Edits to a minibinder against a DUF3127 domain-containing protein

The target is a DUF3127 domain-containing protein from Hyphomicrobiales, or possibly one domain of it.

Target sequence: MNLNDAFPSNYLKSDDLKGREVKVTIANYKMEKLGDETKLVLFFEGKDKGMVCNKTNANRIAHFYGQNLDGWKGKEILLGTELVDFQGKTTEALRVKGGSKPSSDDGAPFDDSEIPF

Starting binder sequence: QNLSPEEDARLQAIAERLSQQVMREDGLAHKANDRIIAMAFYALIRYGDEAAEDYLQKHFPIEEAYRLLARLRRLLRQQ

Structure prediction before any mutation:
């Protein structure tokens, strides 16, 4: 067992989504040091893992909910994966797929499987 | 951007050399990591930080992925 096996990640990875899209509600955010950077991390209601929020995902959330991070609290986002490609190699990457509109019907069917993470 | 086959081969060779330097400096024994780190270097050089982040996070715990990314960026600055 190497050192990395003794310290399991507290952060969401694409594999945690089990190939599905997952609706989550942003509960809070923190700035955390990772490597030599300080990264935005989002935490979600009812979830144990935070998501490191890269520039692509932050911009997508800001498109729906604005530039003020405090304004993201309580807002729903849809998480999924996208294939990112370089030189014929592809990798599934964790991506924000959408937001939620305030006027949605509460009774509309919603395909939201609870996936633990 | 499209690279010629010759340009792409040179970039791959740089990525492989730098990966070997990481393996030596960290004392990493896992042979499977050679190719992953070399590909992460390639992604970093060719496509930038987010591509390398996405690739490393697929293969390593998140904390290790960012430590590796910092190491890769430092070595590139020394080139």
């Amino acid at each position: 067992m190497n050192l990395n096996d003794a310290f399991p990640s507290n952060y969401l990875k694409s594999d945690d989504l089990k190939g599905r899209e997952v609706k989550v509600t942003i509960a809070n955010y923190k700035m955390e040091k990772l490597g030599d950077e300080t990264k935005l991390v989002l935490f979600f209601e009812g979830k144990d893992k935070g998501m490191v929020c890269n520039k692509t995902n932050a911009n997508r959330i800001a498109h729906f909910y604005g530039q003020n991070l405090d304004g993201w609290k309580g807002k729903e986002i849809l998480l999924g994966t996208e294939l990112v490609d370089f030189q014929g190699k592809t990798t599934e990457a964790l991506r924000v797929k959408g937001g939620s509109k305030p006027s949605s019907d509460d009774g509309a069917p919603f395909d939201d499987s609870e996936i633990p993470f | 951007q499209n690279l010629s086959p010759e340009e792409d081969a040179r970039l791959q060779a740089i990525a492989e050399r730098l990966s070997q330097q990481v393996m030596r400096e960290d004392g990493l024994a896992h042979k499977a990591n050679d190719r992953i780190i070399a590909m992460a270097f390639y992604a970093l050089i060719r496509y930038g930080d987010e591509a390398a982040e996405d690739y490393l996070q697929k293969h390593f715990p998140i904390e290790e992925a960012y430590r590796l990314l910092a190491r890769l960026r430092r070595l590139l600055r020394q080139q």

The starting design is a helical minibinder of 79 residues. Its helix 3 lies against target F86, Q87 and K89, helix 4 reaches target N54, T56 and R95, and helix 5 runs along target Y11 and the stretch from L34 to K39. All structures and effects described here are computed by a prediction model, not measured, and real binding may differ. Each candidate carries edits to the binder and is compared with the parent, the best design so far.

Candidate 1. The edits are E to D at position 50 and L to K at position 69. In helix 4, E50 touches target N54 and hydrogen-bonds to T56 and the backbone of K55 and T56. In helix 5, L69 grazes target E37. Here the edits keep predicted binding about steady, and the parent stays. D50 retains the T56 bonds but loses K55. K69 forms a salt bridge with target E37, though nearby target K39 may repel it.

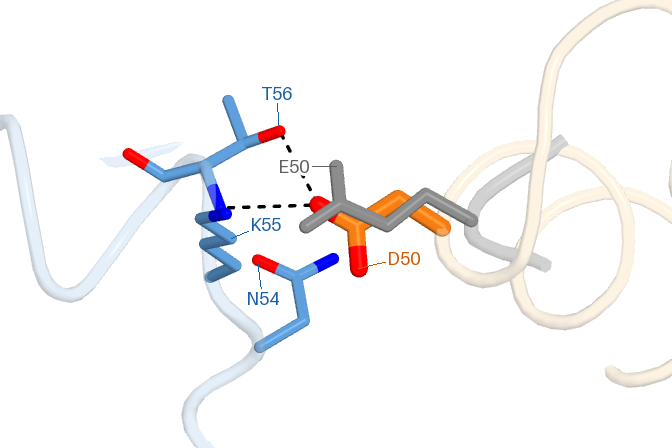
E to D at position 50 beside target N54, K55 and T56, with the old side chain gray, the new one orange and target residues blue. In every panel, a dashed line is a polar contact in that particular model; a bond that most other predictions lack is treated as absent in the text.

Candidate 2. The edits are E to L at position 50 and D to T at position 54. E50 bonds to target K55 and T56, while D54 rests on target A93 and pairs with R95. The variant's predicted grip is far looser than before, and it is dropped. The model cannot place it reliably. Losing the hydrogen-bonding and charge-pairing carboxylates of helix 4 is a plausible cause.

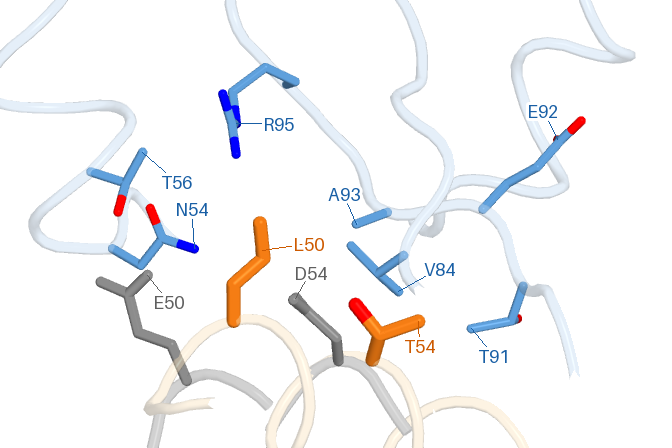
E to L at position 50 and D to T at position 54, with target N54, T56, A93 and R95 among the residues drawn.

Candidate 3. The edits are A to G at position 52 and L to K at position 69. A52, in helix 4, has no lasting target contact, and L69 brushes target E37. Following these edits, the complex shows improved predicted binding and supplies the new parent. G52 stays clear of the target, while K69 lies along E37 and pairs with it. Binder E63 gains contacts with target S9 and N10. The lysine suits its acidic neighbor, but it brought no net gain in candidate 1, so it cannot take sole credit.

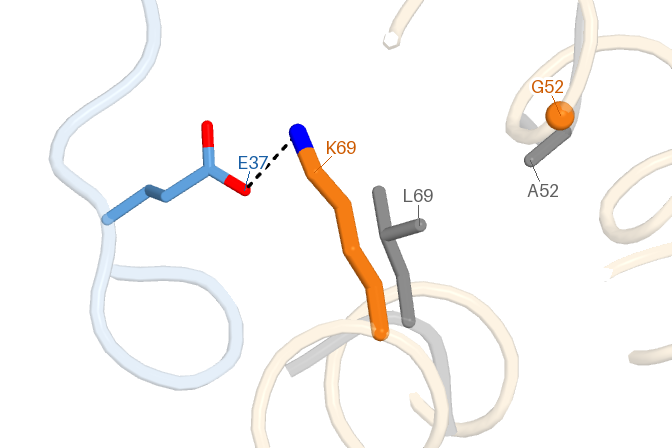
L to K at position 69 and A to G at position 52, with target E37.

Candidate 4. The edits are S to Y at position 19 and Y to H at position 47. S19, in helix 1, makes no steady contact, and Y47, in helix 3, leans on target F86. The predicted binding call is a loss, so the parent stays. Y19 remains off the target and H47 still meets F86, but binder E63 loses its bond to target N10. The smaller, more polar ring may suit F86 less well.

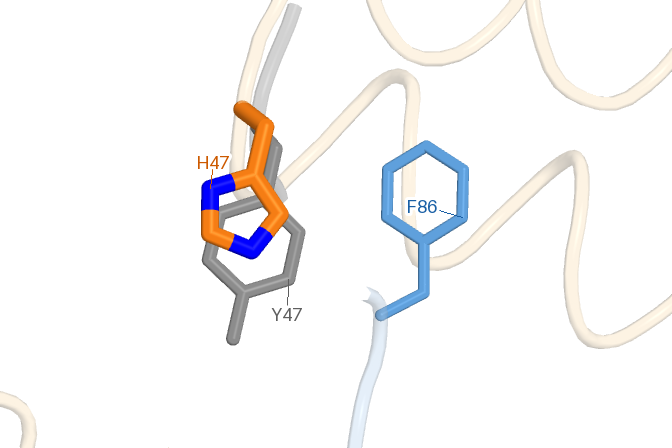
Y to H at position 47 beside target F86.

Candidate 5. The edits are E to A at position 53 and D to T at position 54. E53 sits near the like charge of target E37, and D54 meets target A93 and R95. Once these edits are made, the binder is expected to grip far more loosely than the parent, which is kept. A53 makes no steady contact, T54 touches target F86 instead, and binder K58 loses its salt bridges to target D15 and E92. Candidate 2 shares this threonine, which suggests that the charge pair with R95 matters.

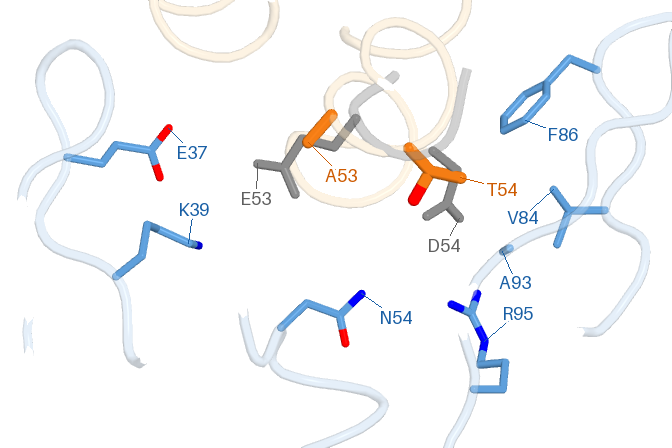
D to T at position 54 and E to A at position 53, with target E37, F86, A93 and R95 among the residues drawn.

Candidate 6. The edits are E to I at position 50 and K to R at position 69. E50 bonds to target K55 and T56, and K69 pairs with target E37. Here the edits lower predicted binding sharply and are discarded. R69 keeps the salt bridge, although close to positive target K39. I50 touches target N54, but its side chain cannot hydrogen-bond. As with leucine in candidate 2, a hydrocarbon probably suits this polar site poorly.

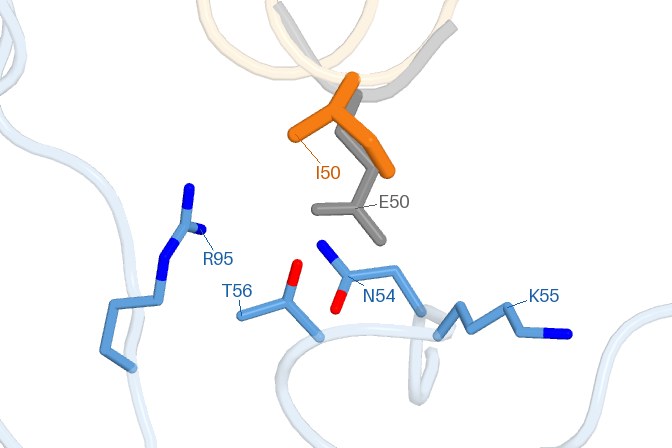
E to I at position 50 with target N54, K55, T56 and R95.

Candidate 7. The edits are D to L at position 8 and Y to R at position 66. D8, in helix 1, has no steady contact, whereas Y66, in helix 5, nestles against target L34, E37, K39 and V52. The variant's modelled grip is much looser than before, and the parent stays. No dependable bound arrangement emerges. Arginine likely replaces the ring poorly, bringing positive charge toward target K39 and the nonpolar L34 and V52.

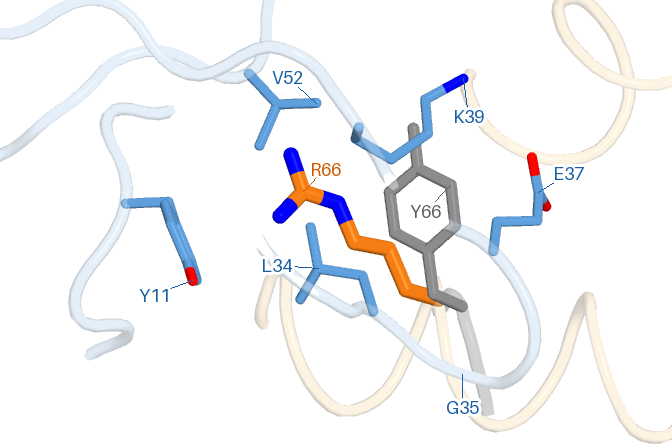
Y to R at position 66, laid onto the parent's pose, with target Y11, L34, G35, E37, K39 and V52.

Candidate 8. The edits are D to N at position 49 and E to D at position 50. D49, in the loop before helix 4, lies near acidic target E37, and E50 bonds to target K55 and T56. Following these edits, the complex shows improved predicted binding, and this candidate becomes the parent. N49 just reaches target F86, D50 holds T56, and binder I36 settles against target F86, Q87 and K89, while binder Y47 leaves F86. Removing a charge near E37 may relieve repulsion, though neither edit is tested alone.

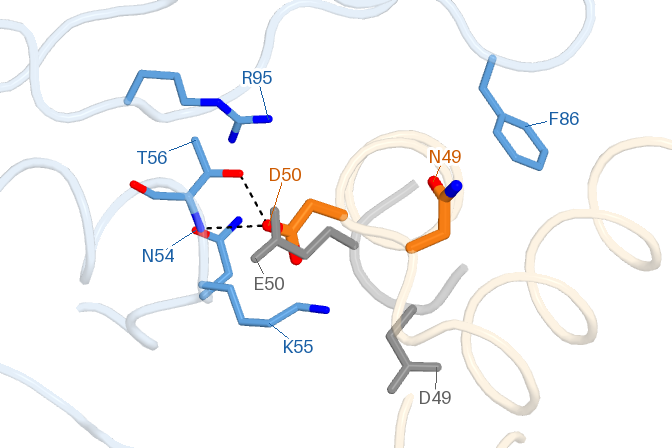
E to D at position 50 and D to N at position 49, with target N54, K55, T56, F86 and R95.

Candidate 9. The edits are K to V at position 31 and Y to R at position 55. K31, in helix 2, has no lasting contact, and Y55, in helix 4, lies against target F86 and K89. The predicted binding call is a large loss, and neither edit is kept. V31 stays off the target. R55 touches F86 and hydrogen-bonds to target T91, but binder I36 loses its contacts. A neutral ring probably fits between F86 and positive K89 better than a charged chain does.

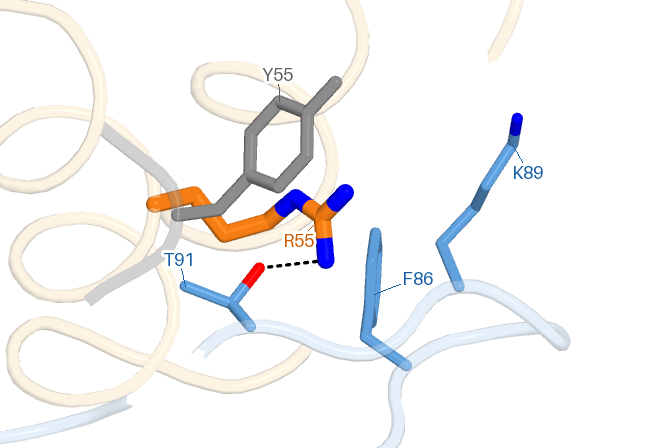
Y to R at position 55 with target F86, K89 and T91.

Candidate 10. The edits are Y to F at position 66 and R to Q at position 67. Y66 contacts target L34, E37 and K39, and R67 skims target G35. Once these edits are made, the binder is expected to hold far more loosely than the parent, which stays. Q67 still skims G35, and F66 trades E37 for target V52. The binder shifts, and its I36 leaves the target. The tyrosine hydroxyl or the arginine's charge may help position helix 5, but the contacts do not explain so large a drop.

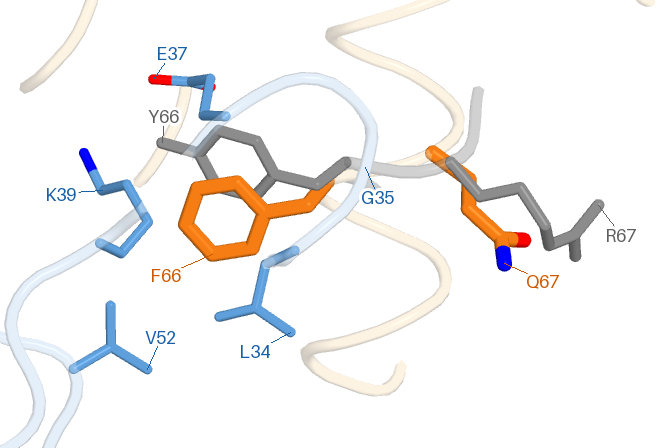
Y to F at position 66 and R to Q at position 67, with target L34, G35, E37, K39 and V52.

Candidate 11. The edits are I to W at position 36 and A to Y at position 43, both in helix 3. I36 meets target F86, Q87 and K89, and A43 meets F86. Here the edits greatly lower predicted binding and are dropped. The pose moves. Y43 reaches F86, but W36 has no steady contact, and binder M39 and A40 lose F86. The larger rings probably keep the helix from lying close.

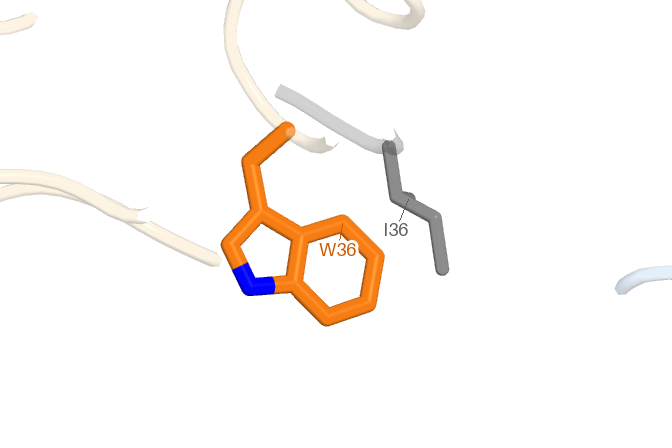
I to W at position 36, with the parent laid onto the new pose and no target residue near enough to draw.

Candidate 12. The edits are Y to E at position 55 and I to Y at position 62. Y55 rests on target F86 and K89, and I62, in helix 5, on target Y11 and V52. The variant's computed grip is far looser than before, so the parent stays. Its placement on the target is uncertain. As in candidate 9, a charge may substitute poorly for the ring at 55, and Y62 may also crowd its site.

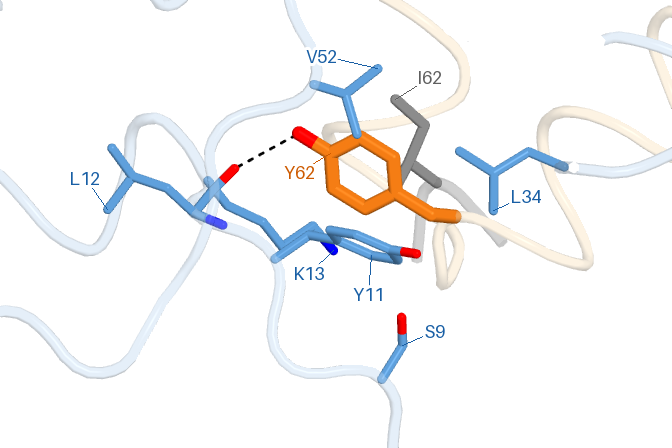
I to Y at position 62, with target Y11 and V52 among the residues drawn.

Candidate 13. The edits are L to T at position 28 and A to V at position 40. L28, in a loop, has no steady contact, and A40, in helix 3, touches target F86. Following these edits, the complex shows severely impaired predicted binding, and they are discarded. T28 stays off the target. V40 still touches F86, but binder I36 and M39 lose it, suggesting that even a modest branch props the helix away.

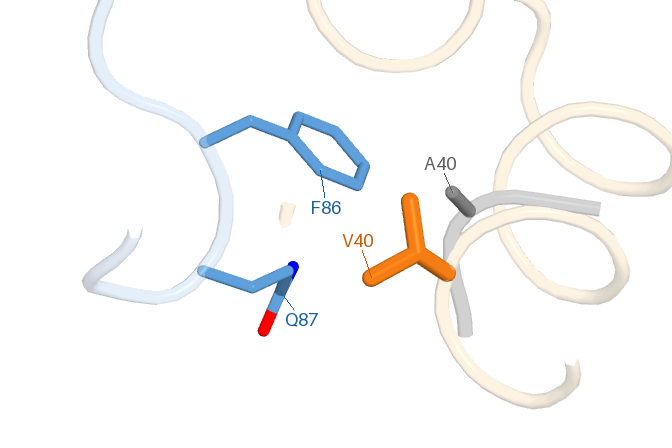
A to V at position 40 beside target F86 and Q87.

Candidate 14. The edits are D to E at position 50 and R to K at position 73. D50 touches target N54 and bonds to T56, and R73, in helix 5, pairs with target D36 and E37. The predicted binding call is essentially no change, and the parent stays. E50 regains the target K55 backbone, while K73 pairs only with D36. These conservative edits preserve charge, which may be why they are tolerated.

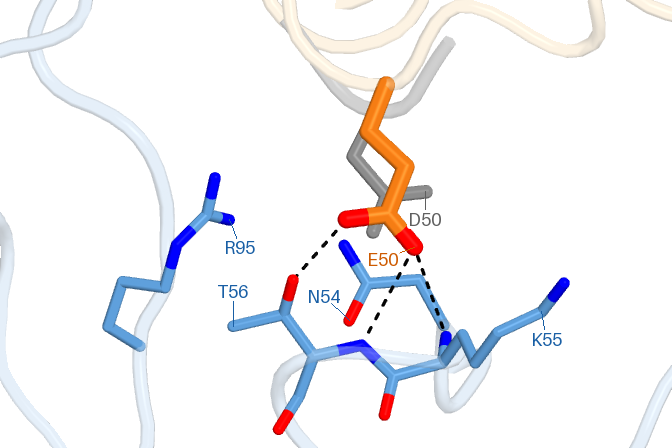
D to E at position 50 with target N54, K55, T56 and R95.

Candidate 15. The edits are I to Y at position 36 and G to R at position 52. I36 lies against target F86, Q87 and K89, and G52 only grazes F86. Once these edits are made, the binder is predicted to grip far more loosely than the parent, which is retained. R52 now meets F86, but Y36 keeps only Q87 and K89, and binder A43 and A51 also lose F86. Added bulk at either position likely disturbs the close fit around that ring.

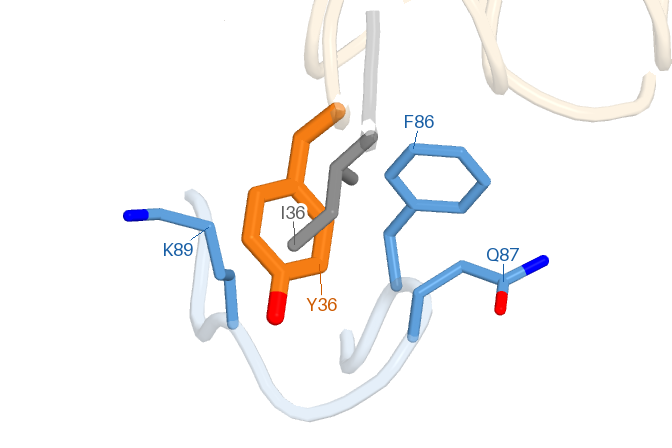
I to Y at position 36 with target F86, Q87 and K89.

Candidate 16. The edits are L to E at position 28 and E to Q at position 53. L28 has no steady contact, and E53 lightly touches target N54. Here the edits lower predicted binding steeply and are not kept. E28 remains off the target, and Q53 bonds to the backbone of target V52. The binder shifts, gaining hydrogen bonds elsewhere while its I36 loses contact. L28, also replaced in candidate 13, may support the binder's fold, but the contacts leave the cause open.

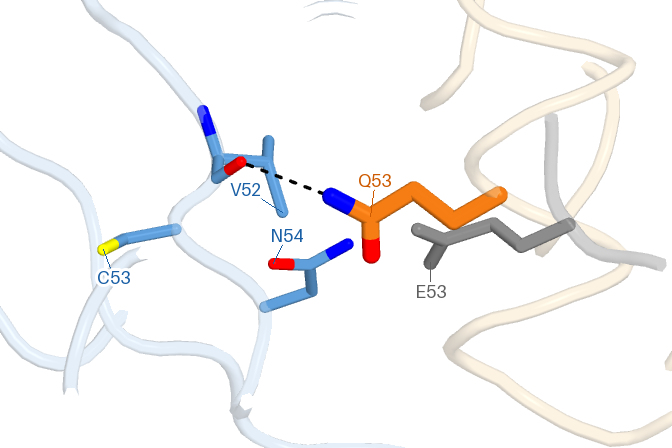
E to Q at position 53 with target V52, C53 and N54.

The best design is candidate 8, which carries D to N at position 49, E to D at position 50, A to G at position 52 and L to K at position 69. Its interface is modelled with confidence, and its predicted binding is far better than that of the starting design.

Final binder sequence: QNLSPEEDARLQAIAERLSQQVMREDGLAHKANDRIIAMAFYALIRYGNDAGEDYLQKHFPIEEAYRLKARLRRLLRQQ

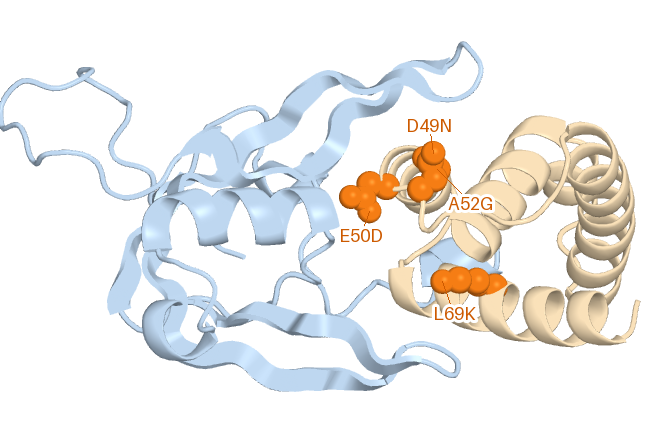
The final complex, with the target pale blue, the binder pale orange and side chains that differ from the start as orange spheres.

The predictions favor a close nonpolar fit around target F86, built from binder I36, M39 and Y55 with small residues at 40, 43, 51 and 52. They also favor an acid of either length at binder position 50 for target T56, and aspartate at 54 for target R95. On helix 5, the preferred design sets I62 against target Y11 and V52, E63 against S9 and N10, and Y66 against L34, E37 and K39. Near acidic target D36 and E37, it has positive residues at 69 and 73 and a neutral one at 49.

Since the edits come in pairs, preferences at single positions remain inferences. The predictions argue against added bulk around target F86, hydrocarbon side chains at binder position 50, removing the charge at 54, placing a charge at 55, and replacing Y66 or L28.